Mutating a nanobody against Theileria peptidyl-tRNA hydrolase

The nanobody covers a surface of Theileria peptidyl-tRNA hydrolase made of helices, strands and adjoining loops, where nonpolar side chains lie among polar and charged ones.

Target sequence: MESEFVDLTQYVILREDLQTDGKPWPRGALIAQACHACISVNSLYNSDEGVIKYTSFENLPNLRTVVLSVENESSLLDYHKVLTNNLIKSHLFTEKPENIVTCLATVPIDKRKVGSLLKKLKTFK

Starting nanobody sequence: EVQLVESGGGVVQPGGSLRLSCVASRIIFRRSEWAWYRQTPGNQRDWLATITNDGLEVYADSVKGRFTVSRDNAKNTVYLQMNSLRPEDTALYYCRDLVRDYWGQGTLVTVSS

Predicted structure:
């Protein structure tokens, strides 16, 4: 029987300005941040209905992750405010040992609930 | 049964300080992230601060530098230290378990001369 979980999307918002000593972080480090944020939010919010449905065996062929960009930490925290004020669950990921807030991930969610809130953001390139 | 109980609200003069507490059951407190909100009559609840599972503190611009969120895992308590209070800080203050989406009953803060 086919799964009906295809409409859930997990959003990551990742900073464009991550660098060490003036050198941008390599792409692999940026990809790792998105992975960490998604794993962290799914583990922390493991009782959330969207998380349960998204990570179910039936939904594994239908995973959808959208990675969006923001300029800096201040903009990232502004989006944390927007999401939290609109009762959308998310997790801010902090890279250790540097203690740098790099990104956030929402729980998997119907894109119609977040569309207008994240409308201005471009995909991370 | 899940209970979040805020306390510490009261009447204070402008420039004063208050410390709000939010006590959670031991089961709720573990592995959670917490936020404080406030609400004035006729308006939506407005987010003030978040403290994450690993201790990151995030603040709304309206309270940054005046309010401090903290947590004490041994007491299953989240705090909001409010300094330099202004009349516009008058509101009903709520704590929220972000992970489980539970809210307390609110504690009233009144800032008036």
């Amino acid at each position: 029987m086919e799964s009906e979980f295809v409409d859930l999307t997990q959003y990551v918002i990742l900073r464009e300005d991550l660098q060490t000593d003036g050198k941008p972080w390599p792409r692999g480090a940026l990809i790792a941040q998105a992975c960490h944020a998604c794993i962290s939010v799914n583990s922390l919010y493991n009782s959330d209905e969207g998380v349960i449905k998204y990570t179910s065996f039936e939904n594994l062929p239908n995973l959808r992750t959208v990675v969006l960009s923001v300029e800096n930490e201040s903009s990232l925290l502004d989006y944390h405010k927007v999401l939290t004020n609109n009762l959308i669950k998310s997790h801010l990921f902090t890279e250790k040992p540097e203690n740098i807030v790099t990104c956030l991930a929402t729980v998997p969610i119907d894109k119609r609930k977040v569309g207008s809130l994240l409308k201005k953001l471009k995909t991370f390139k | 049964e899940v209970q979040l109980v805020e306390s510490g609200g009261g009447v204070v003069q402008p420039g004063g300080s208050l410390r709000l507490s939010c006590v959670a059951s031991r089961i709720i407190f573990r592995r959670s992230e917490w936020a404080w909100y406030r609400q004035t009559p006729g308006n939506q609840r407005d987010w003030l601060a978040t403290i994450t599972n690993d201790g990151l503190e995030v603040y709304a611009d309206s309270v940054k530098g005046r309010f401090t969120v903290s947590r004490d895992n041994a007491k299953n308590t989240v705090y909001l230290q409010m300094n330099s209070l202004r009349p516009e800080d008058t509101a009903l203050y709520y704590c929220r378990d972000l992970v489980r989406d539970y809210w307390g009953q609110g504690t009233l803060v009144t800032v008036s001369s």

All structures and binding effects described here are predicted by computation, and none has been measured. Residues are numbered sequentially along each chain, without an antibody numbering scheme.

At the start, binder E33, N53 and V99 gather around target L44. The binder's CDR2 also reaches target L77, H80, L92 and V101, while its framework residues Y37 and W47 meet the target helix between H80 and N85. Each mutant is made from the best design so far, called the template, and compared with it.

1. What does V99→D in CDR3 do? Result: Predicted binding is greatly reduced. The valine rests against target L44 and Y45, whereas the aspartate mutant cannot be placed on the target with confidence. A charged group is probably costly to strip of water beside these largely nonpolar side chains. The starting design remains the template.

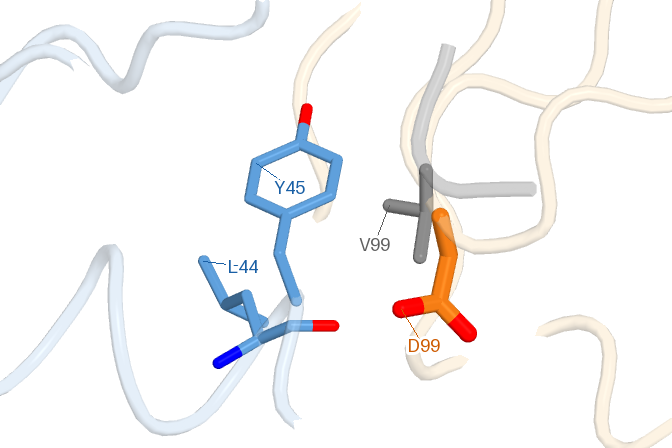
V99→D beside target L44 and Y45, with the old side chain in gray, the new one in orange and target residues in blue. Dashes in these pictures mark polar contacts in a single prediction; the description keeps to bonds found in a majority of the models.

2. How does D54→L in CDR2 fare? Result: The mutation is predicted to impair binding. The aspartate lies at the fringe of target T94 and K96, and the leucine only grazes K96. Leucine may give up an attraction to the positive lysine without finding any packing in return, and it is not kept.

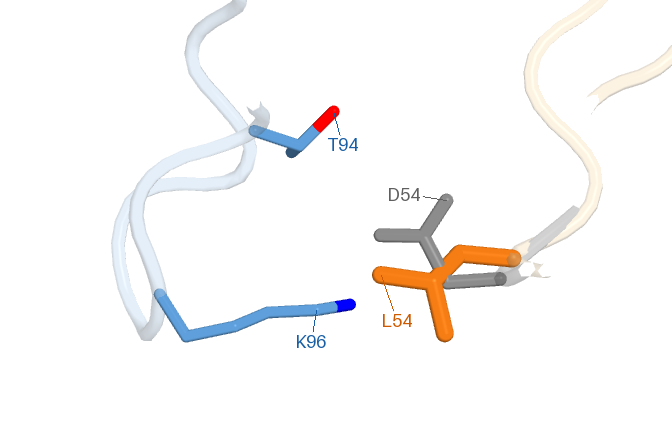
D54→L with target T94 and K96.

3. What follows from L56→T in CDR2? Result: Predicted binding is improved. The leucine lies against target L92 and V101, while the smaller threonine hydrogen-bonds to target T94. Binder V58 now packs against target L92, binder D46 bonds to target N85, and binder Y37 moves its hydrogen bond from the backbone of target T84 to the side chain. Binder R96 loses its packing on target L87. A small polar residue may suit this strand, though the other adjustments could contribute. T56 enters the template.

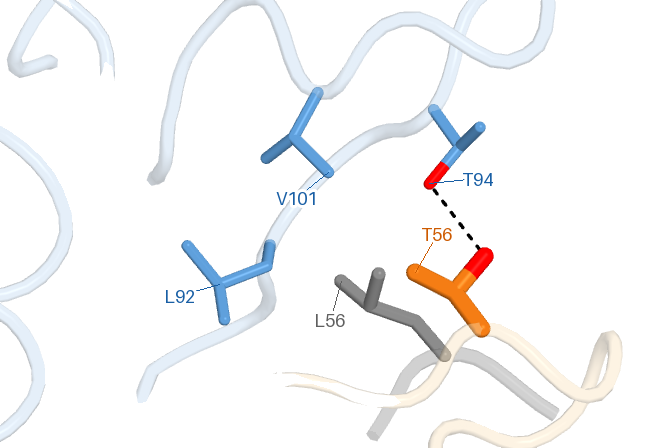
L56→T with target L92, T94 and V101.

4. What happens with V58→Y, also in CDR2? Result: This mutation is expected to enhance affinity. Tyrosine keeps the valine's contacts with target L77 and L92, extends to V101, and hydrogen-bonds to T94 and the backbone of L92. A ring with a polar tip seems to match this nonpolar patch and its polar rim. Elsewhere, binder D61 gains a hydrogen bond to target S74, and binder K64 a salt bridge with target E73. Binder T50 loses its contacts with target H80, and binder D46 a salt bridge with target K81. The template now carries T56 and Y58.

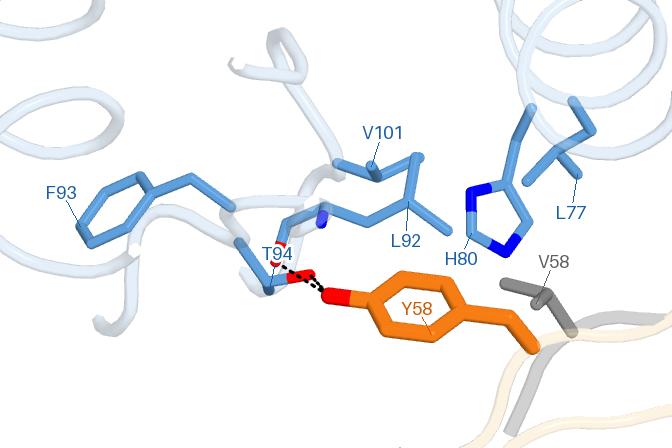
V58→Y among target L77, H80, L92, F93, T94 and V101.

5. How does E33→V in CDR1 affect the design? Result: It is strongly disfavored by the calculation. The glutamate leans on target L44 and hydrogen-bonds to target H91, and with valine no reliable complex emerges. Valine is shorter and its side chain cannot accept a hydrogen bond, so reach and polarity probably both matter here.

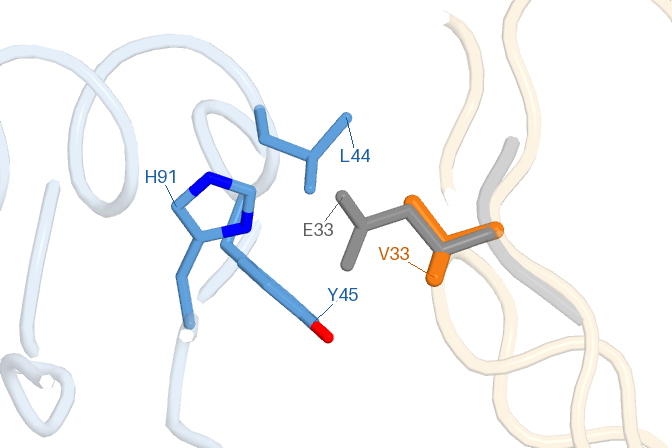
E33→V laid onto the template's pose, with target L44, Y45 and H91.

6. What is the effect of V99→Y? Result: The mutant is far inferior by the score. The valine's packing against target L44 and Y45 gives way to an uncertain placement of the nanobody. Although tyrosine can pack against such residues, its ring may need more room than this spot offers.

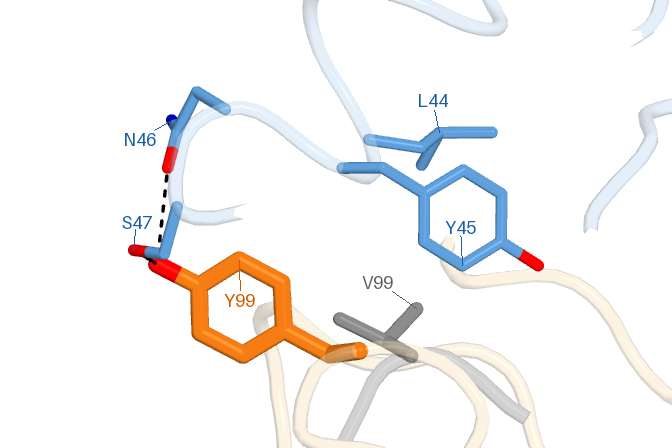
V99→Y with target L44, Y45, N46 and S47.

7. What comes of R31→K in CDR1? Result: Predicted binding is essentially unchanged. The arginine only brushes target L44, and the lysine makes no lasting contact. Both are long and positively charged, which may make them interchangeable at the edge of the interface. The template keeps R31.

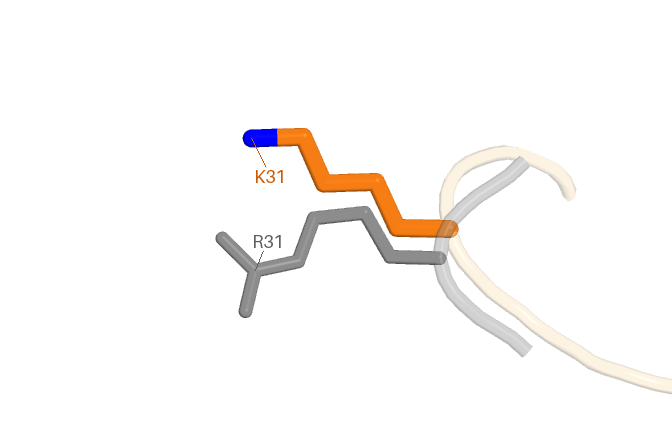
R31→K, with no target residue near enough to be drawn.

8. How does the design respond to L98→Y in CDR3? Result: Affinity is expected to fall sharply. The leucine makes only glancing contact with target Y45 and T84, yet the tyrosine mutant has no dependable pose. The larger side chain might crowd the interface or disturb the loop that holds binder V99.

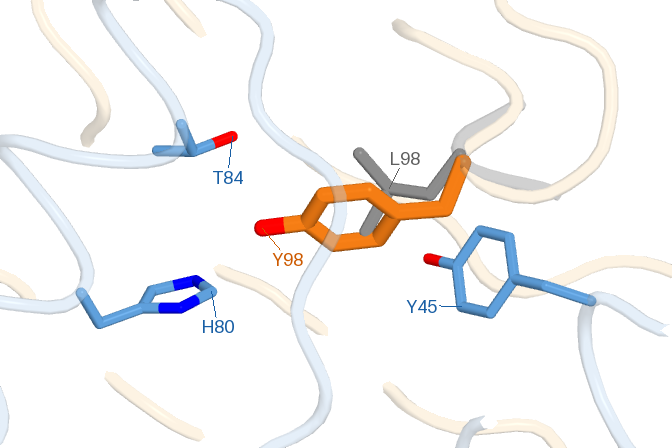
L98→Y laid onto the template's pose, with target Y45, H80 and T84.

9. What does L98→I do at the same position? Result: It is predicted to impair binding severely. Isoleucine packs against target Y45, which leucine only skims, so the contacts do not explain the loss. The two residues are the same size, and branching closer to the backbone may alter the shape of the loop.

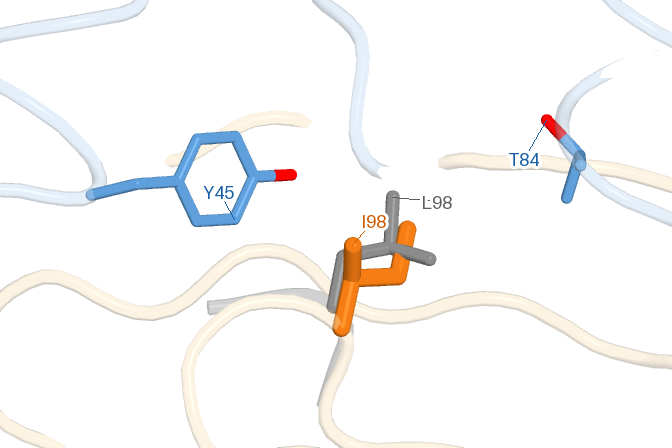
L98→I with target Y45 and T84.

10. How does Y58→F compare with the template? Result: Predicted binding is much reduced, and the nanobody's position becomes uncertain. Phenylalanine retains the ring that meets target L77, L92 and V101, but lacks the hydroxyl for bonding to target T94 and the L92 backbone. Since that is the only difference, these hydrogen bonds appear central to the tyrosine's contribution.

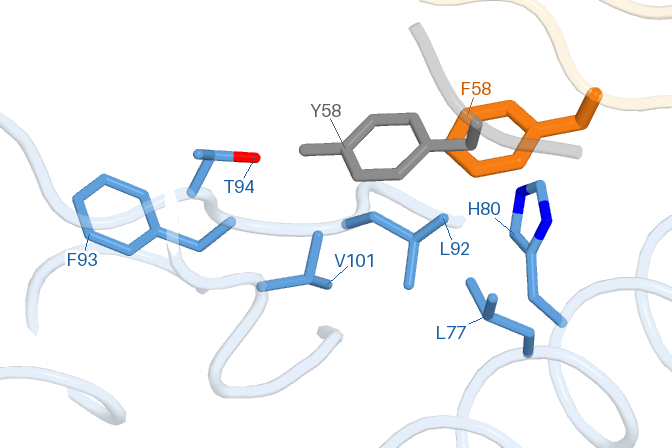
Y58→F among target L77, H80, L92, F93, T94 and V101.

11. What is the outcome of D54→Y? Result: The calculation strongly disfavors it. In this template the aspartate forms a salt bridge with target K96, while the tyrosine mutant yields no trustworthy complex. Leucine and tyrosine both remove the negative charge, which suggests that the pairing with lysine is worth preserving.

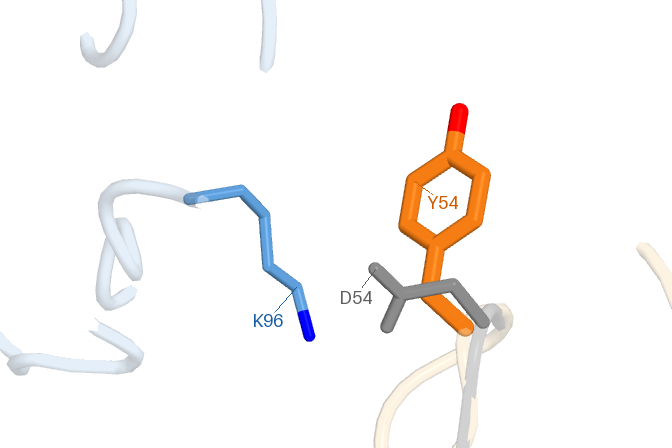
D54→Y with target K96.

12. What happens with R31→E? Result: A large reduction in affinity is expected. The arginine's contact with target L44 is faint and the glutamate has no consistent partner, so direct contacts offer little explanation. Because lysine is tolerated, the reversal of charge is a plausible cause.

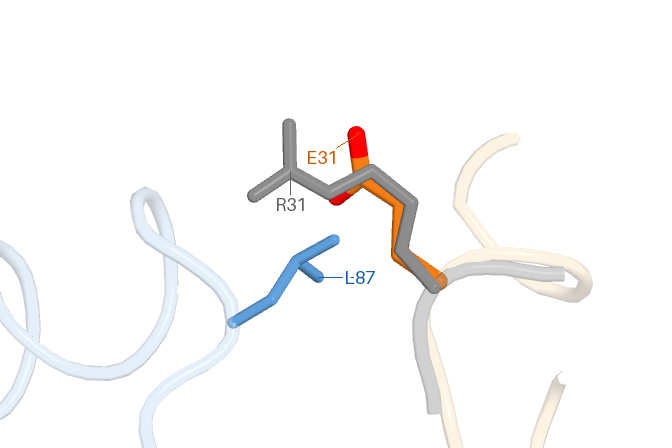
R31→E with target L87, the template laid onto the mutant's pose.

13. How does R31→Y fare? Result: By the score, this mutant is far inferior. The arginine is scarcely in touch with target L44, yet replacing it with tyrosine leaves no convincing pose. Together, the mutants at this position suggest a need for positive charge, perhaps through longer-range attraction or an effect on CDR1 itself.

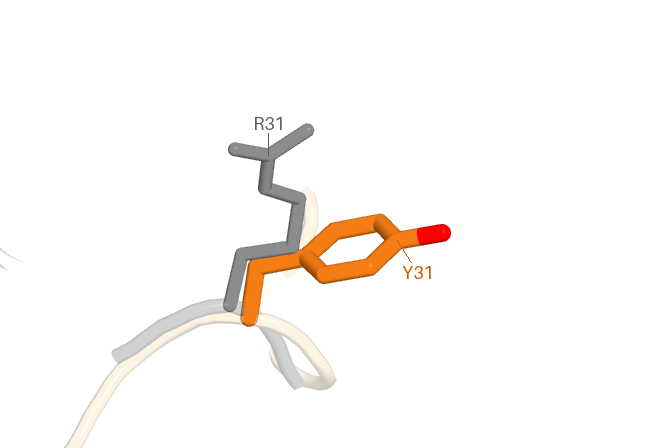
R31→Y laid onto the template's pose, with no target residue near enough to be drawn.

14. What follows from V99→W? Result: Binding is predicted to be greatly impaired. Valine fits against target L44 and Y45, but the tryptophan mutant finds no well-defined position. As with tyrosine, bulk is the likely obstacle, and hydrophobic character alone does not seem to be enough.

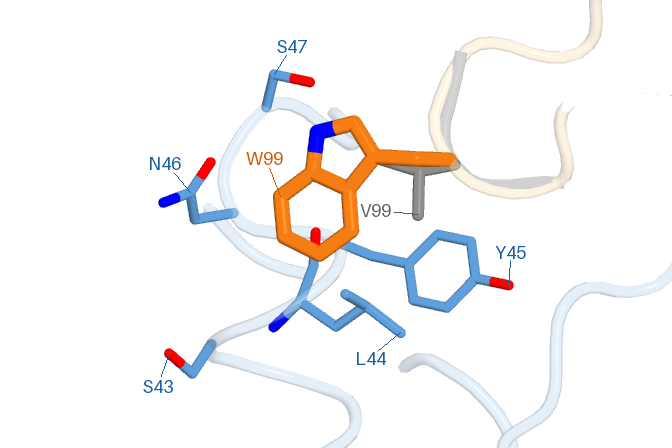
V99→W laid onto the template's pose, with target S43, L44, Y45, N46 and S47.

15. What does V99→D do in the template carrying T56 and Y58? Result: It is heavily disfavored by the calculation here too. Aspartate holds neither of the valine's contacts with target L44 and Y45, and the nanobody shifts. Binder E33 comes away from target L44, and binder Y37 and D46 lose their hydrogen bonds to target T84 and N85. A mismatch at this one patch thus appears to unsettle other parts of the interface.

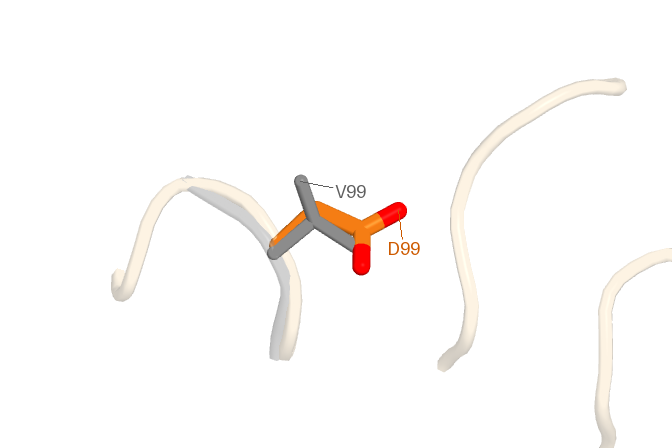
V99→D with the template laid onto the mutant's pose and no target residue near enough to be drawn.

16. What is the effect of R96→F in CDR3? Result: Predicted binding drops steeply. The arginine only grazes target T84 and L87, and the phenylalanine mutant cannot be positioned reliably. Such light contacts do not account for the loss, although the arginine might help support CDR3.

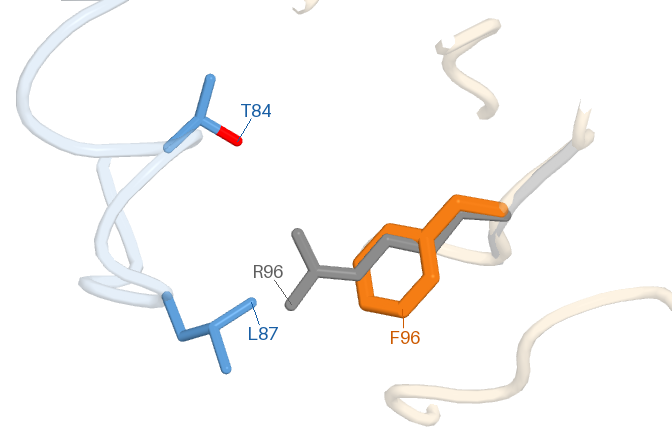
R96→F laid onto the template's pose, with target T84 and L87.

17. What comes of L98→F? Result: The mutation is expected to reduce affinity greatly. Leucine sits just within reach of target Y45 and T84, whereas phenylalanine leaves the complex poorly defined. With tyrosine and isoleucine also disfavored, the position seems to depend on leucine's particular shape.

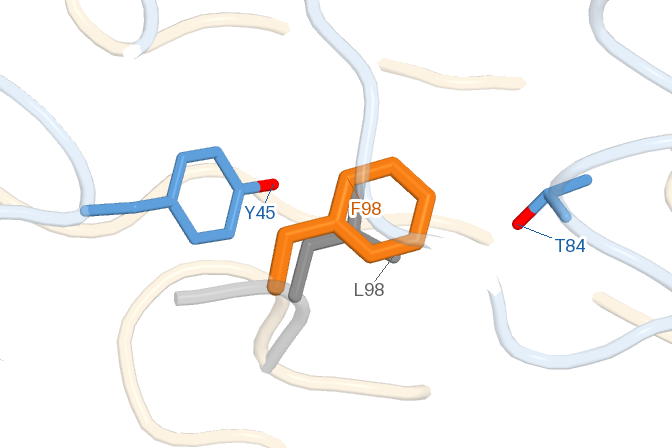
L98→F laid onto the template's pose, with target Y45 and T84.

18. How does T52→S in CDR2 affect the design? Result: It is predicted to improve binding. Neither threonine nor serine keeps a contact with the target, so local contacts do not explain the gain. Elsewhere, binder D46 recovers its salt bridge with target K81. Removing a methyl group may let the nanobody settle a little differently. S52 is carried forward.

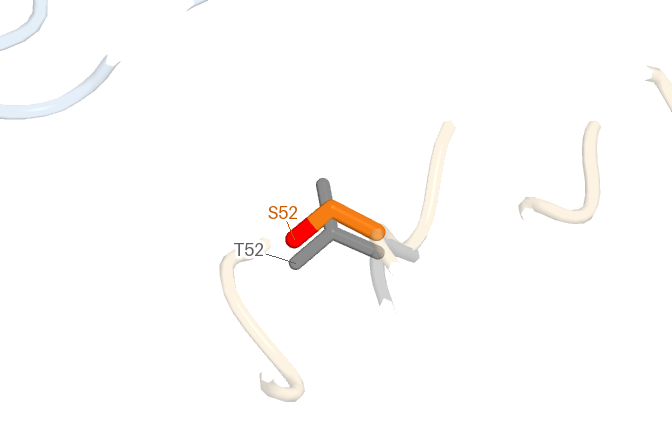
T52→S, with no target residue near enough to be drawn.

The best design combines T52→S, L56→T and V58→Y. It is far superior to the start by the score, and its interface is predicted with confidence.

Final nanobody sequence: EVQLVESGGGVVQPGGSLRLSCVASRIIFRRSEWAWYRQTPGNQRDWLATISNDGTEYYADSVKGRFTVSRDNAKNTVYLQMNSLRPEDTALYYCRDLVRDYWGQGTLVTVSS

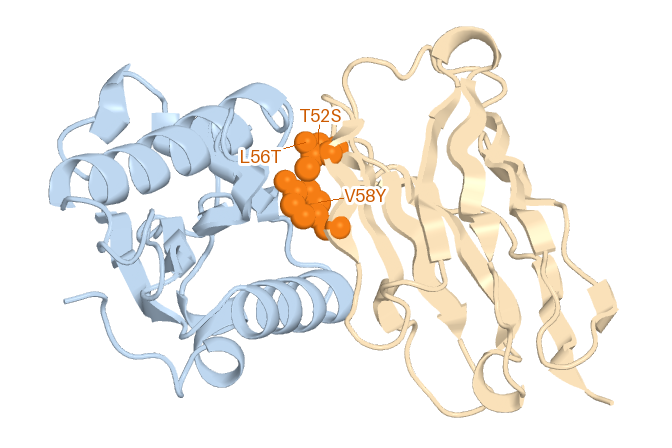
The whole final complex, with the target in pale blue, the binder in pale orange and the side chains that differ from the start as orange spheres.

What does this target want from a binder? The predictions favor tyrosine at binder position 58, with its ring against target L77, L92 and V101 and its hydroxyl bonded to T94 and the L92 backbone. Nearby they favor small polar residues: serine at 52, and threonine at 56, which rests against target T94 in the final design. At target L44 and Y45, they favor a compact nonpolar valine at binder position 99 and a glutamate at 33 that hydrogen-bonds to target Y45 and H91.

The framework carries the rest of the modelled interface, though no mutant tests it. Binder Y37 and W47 lay aromatic rings on the target helix, while binder D46, D61 and K64 pair with target K81, S74 and E73, respectively. Binder D61 also lies near the like charge of target D78, a possible strain.

On the binder, the predictions argue against an acidic or bulky aromatic residue at 99, loss of the hydroxyl at 58, and removal of the negative charge at 33 or 54. They also favor keeping a positive residue at 31, arginine at 96 and leucine at 98, even though these make little contact with the target.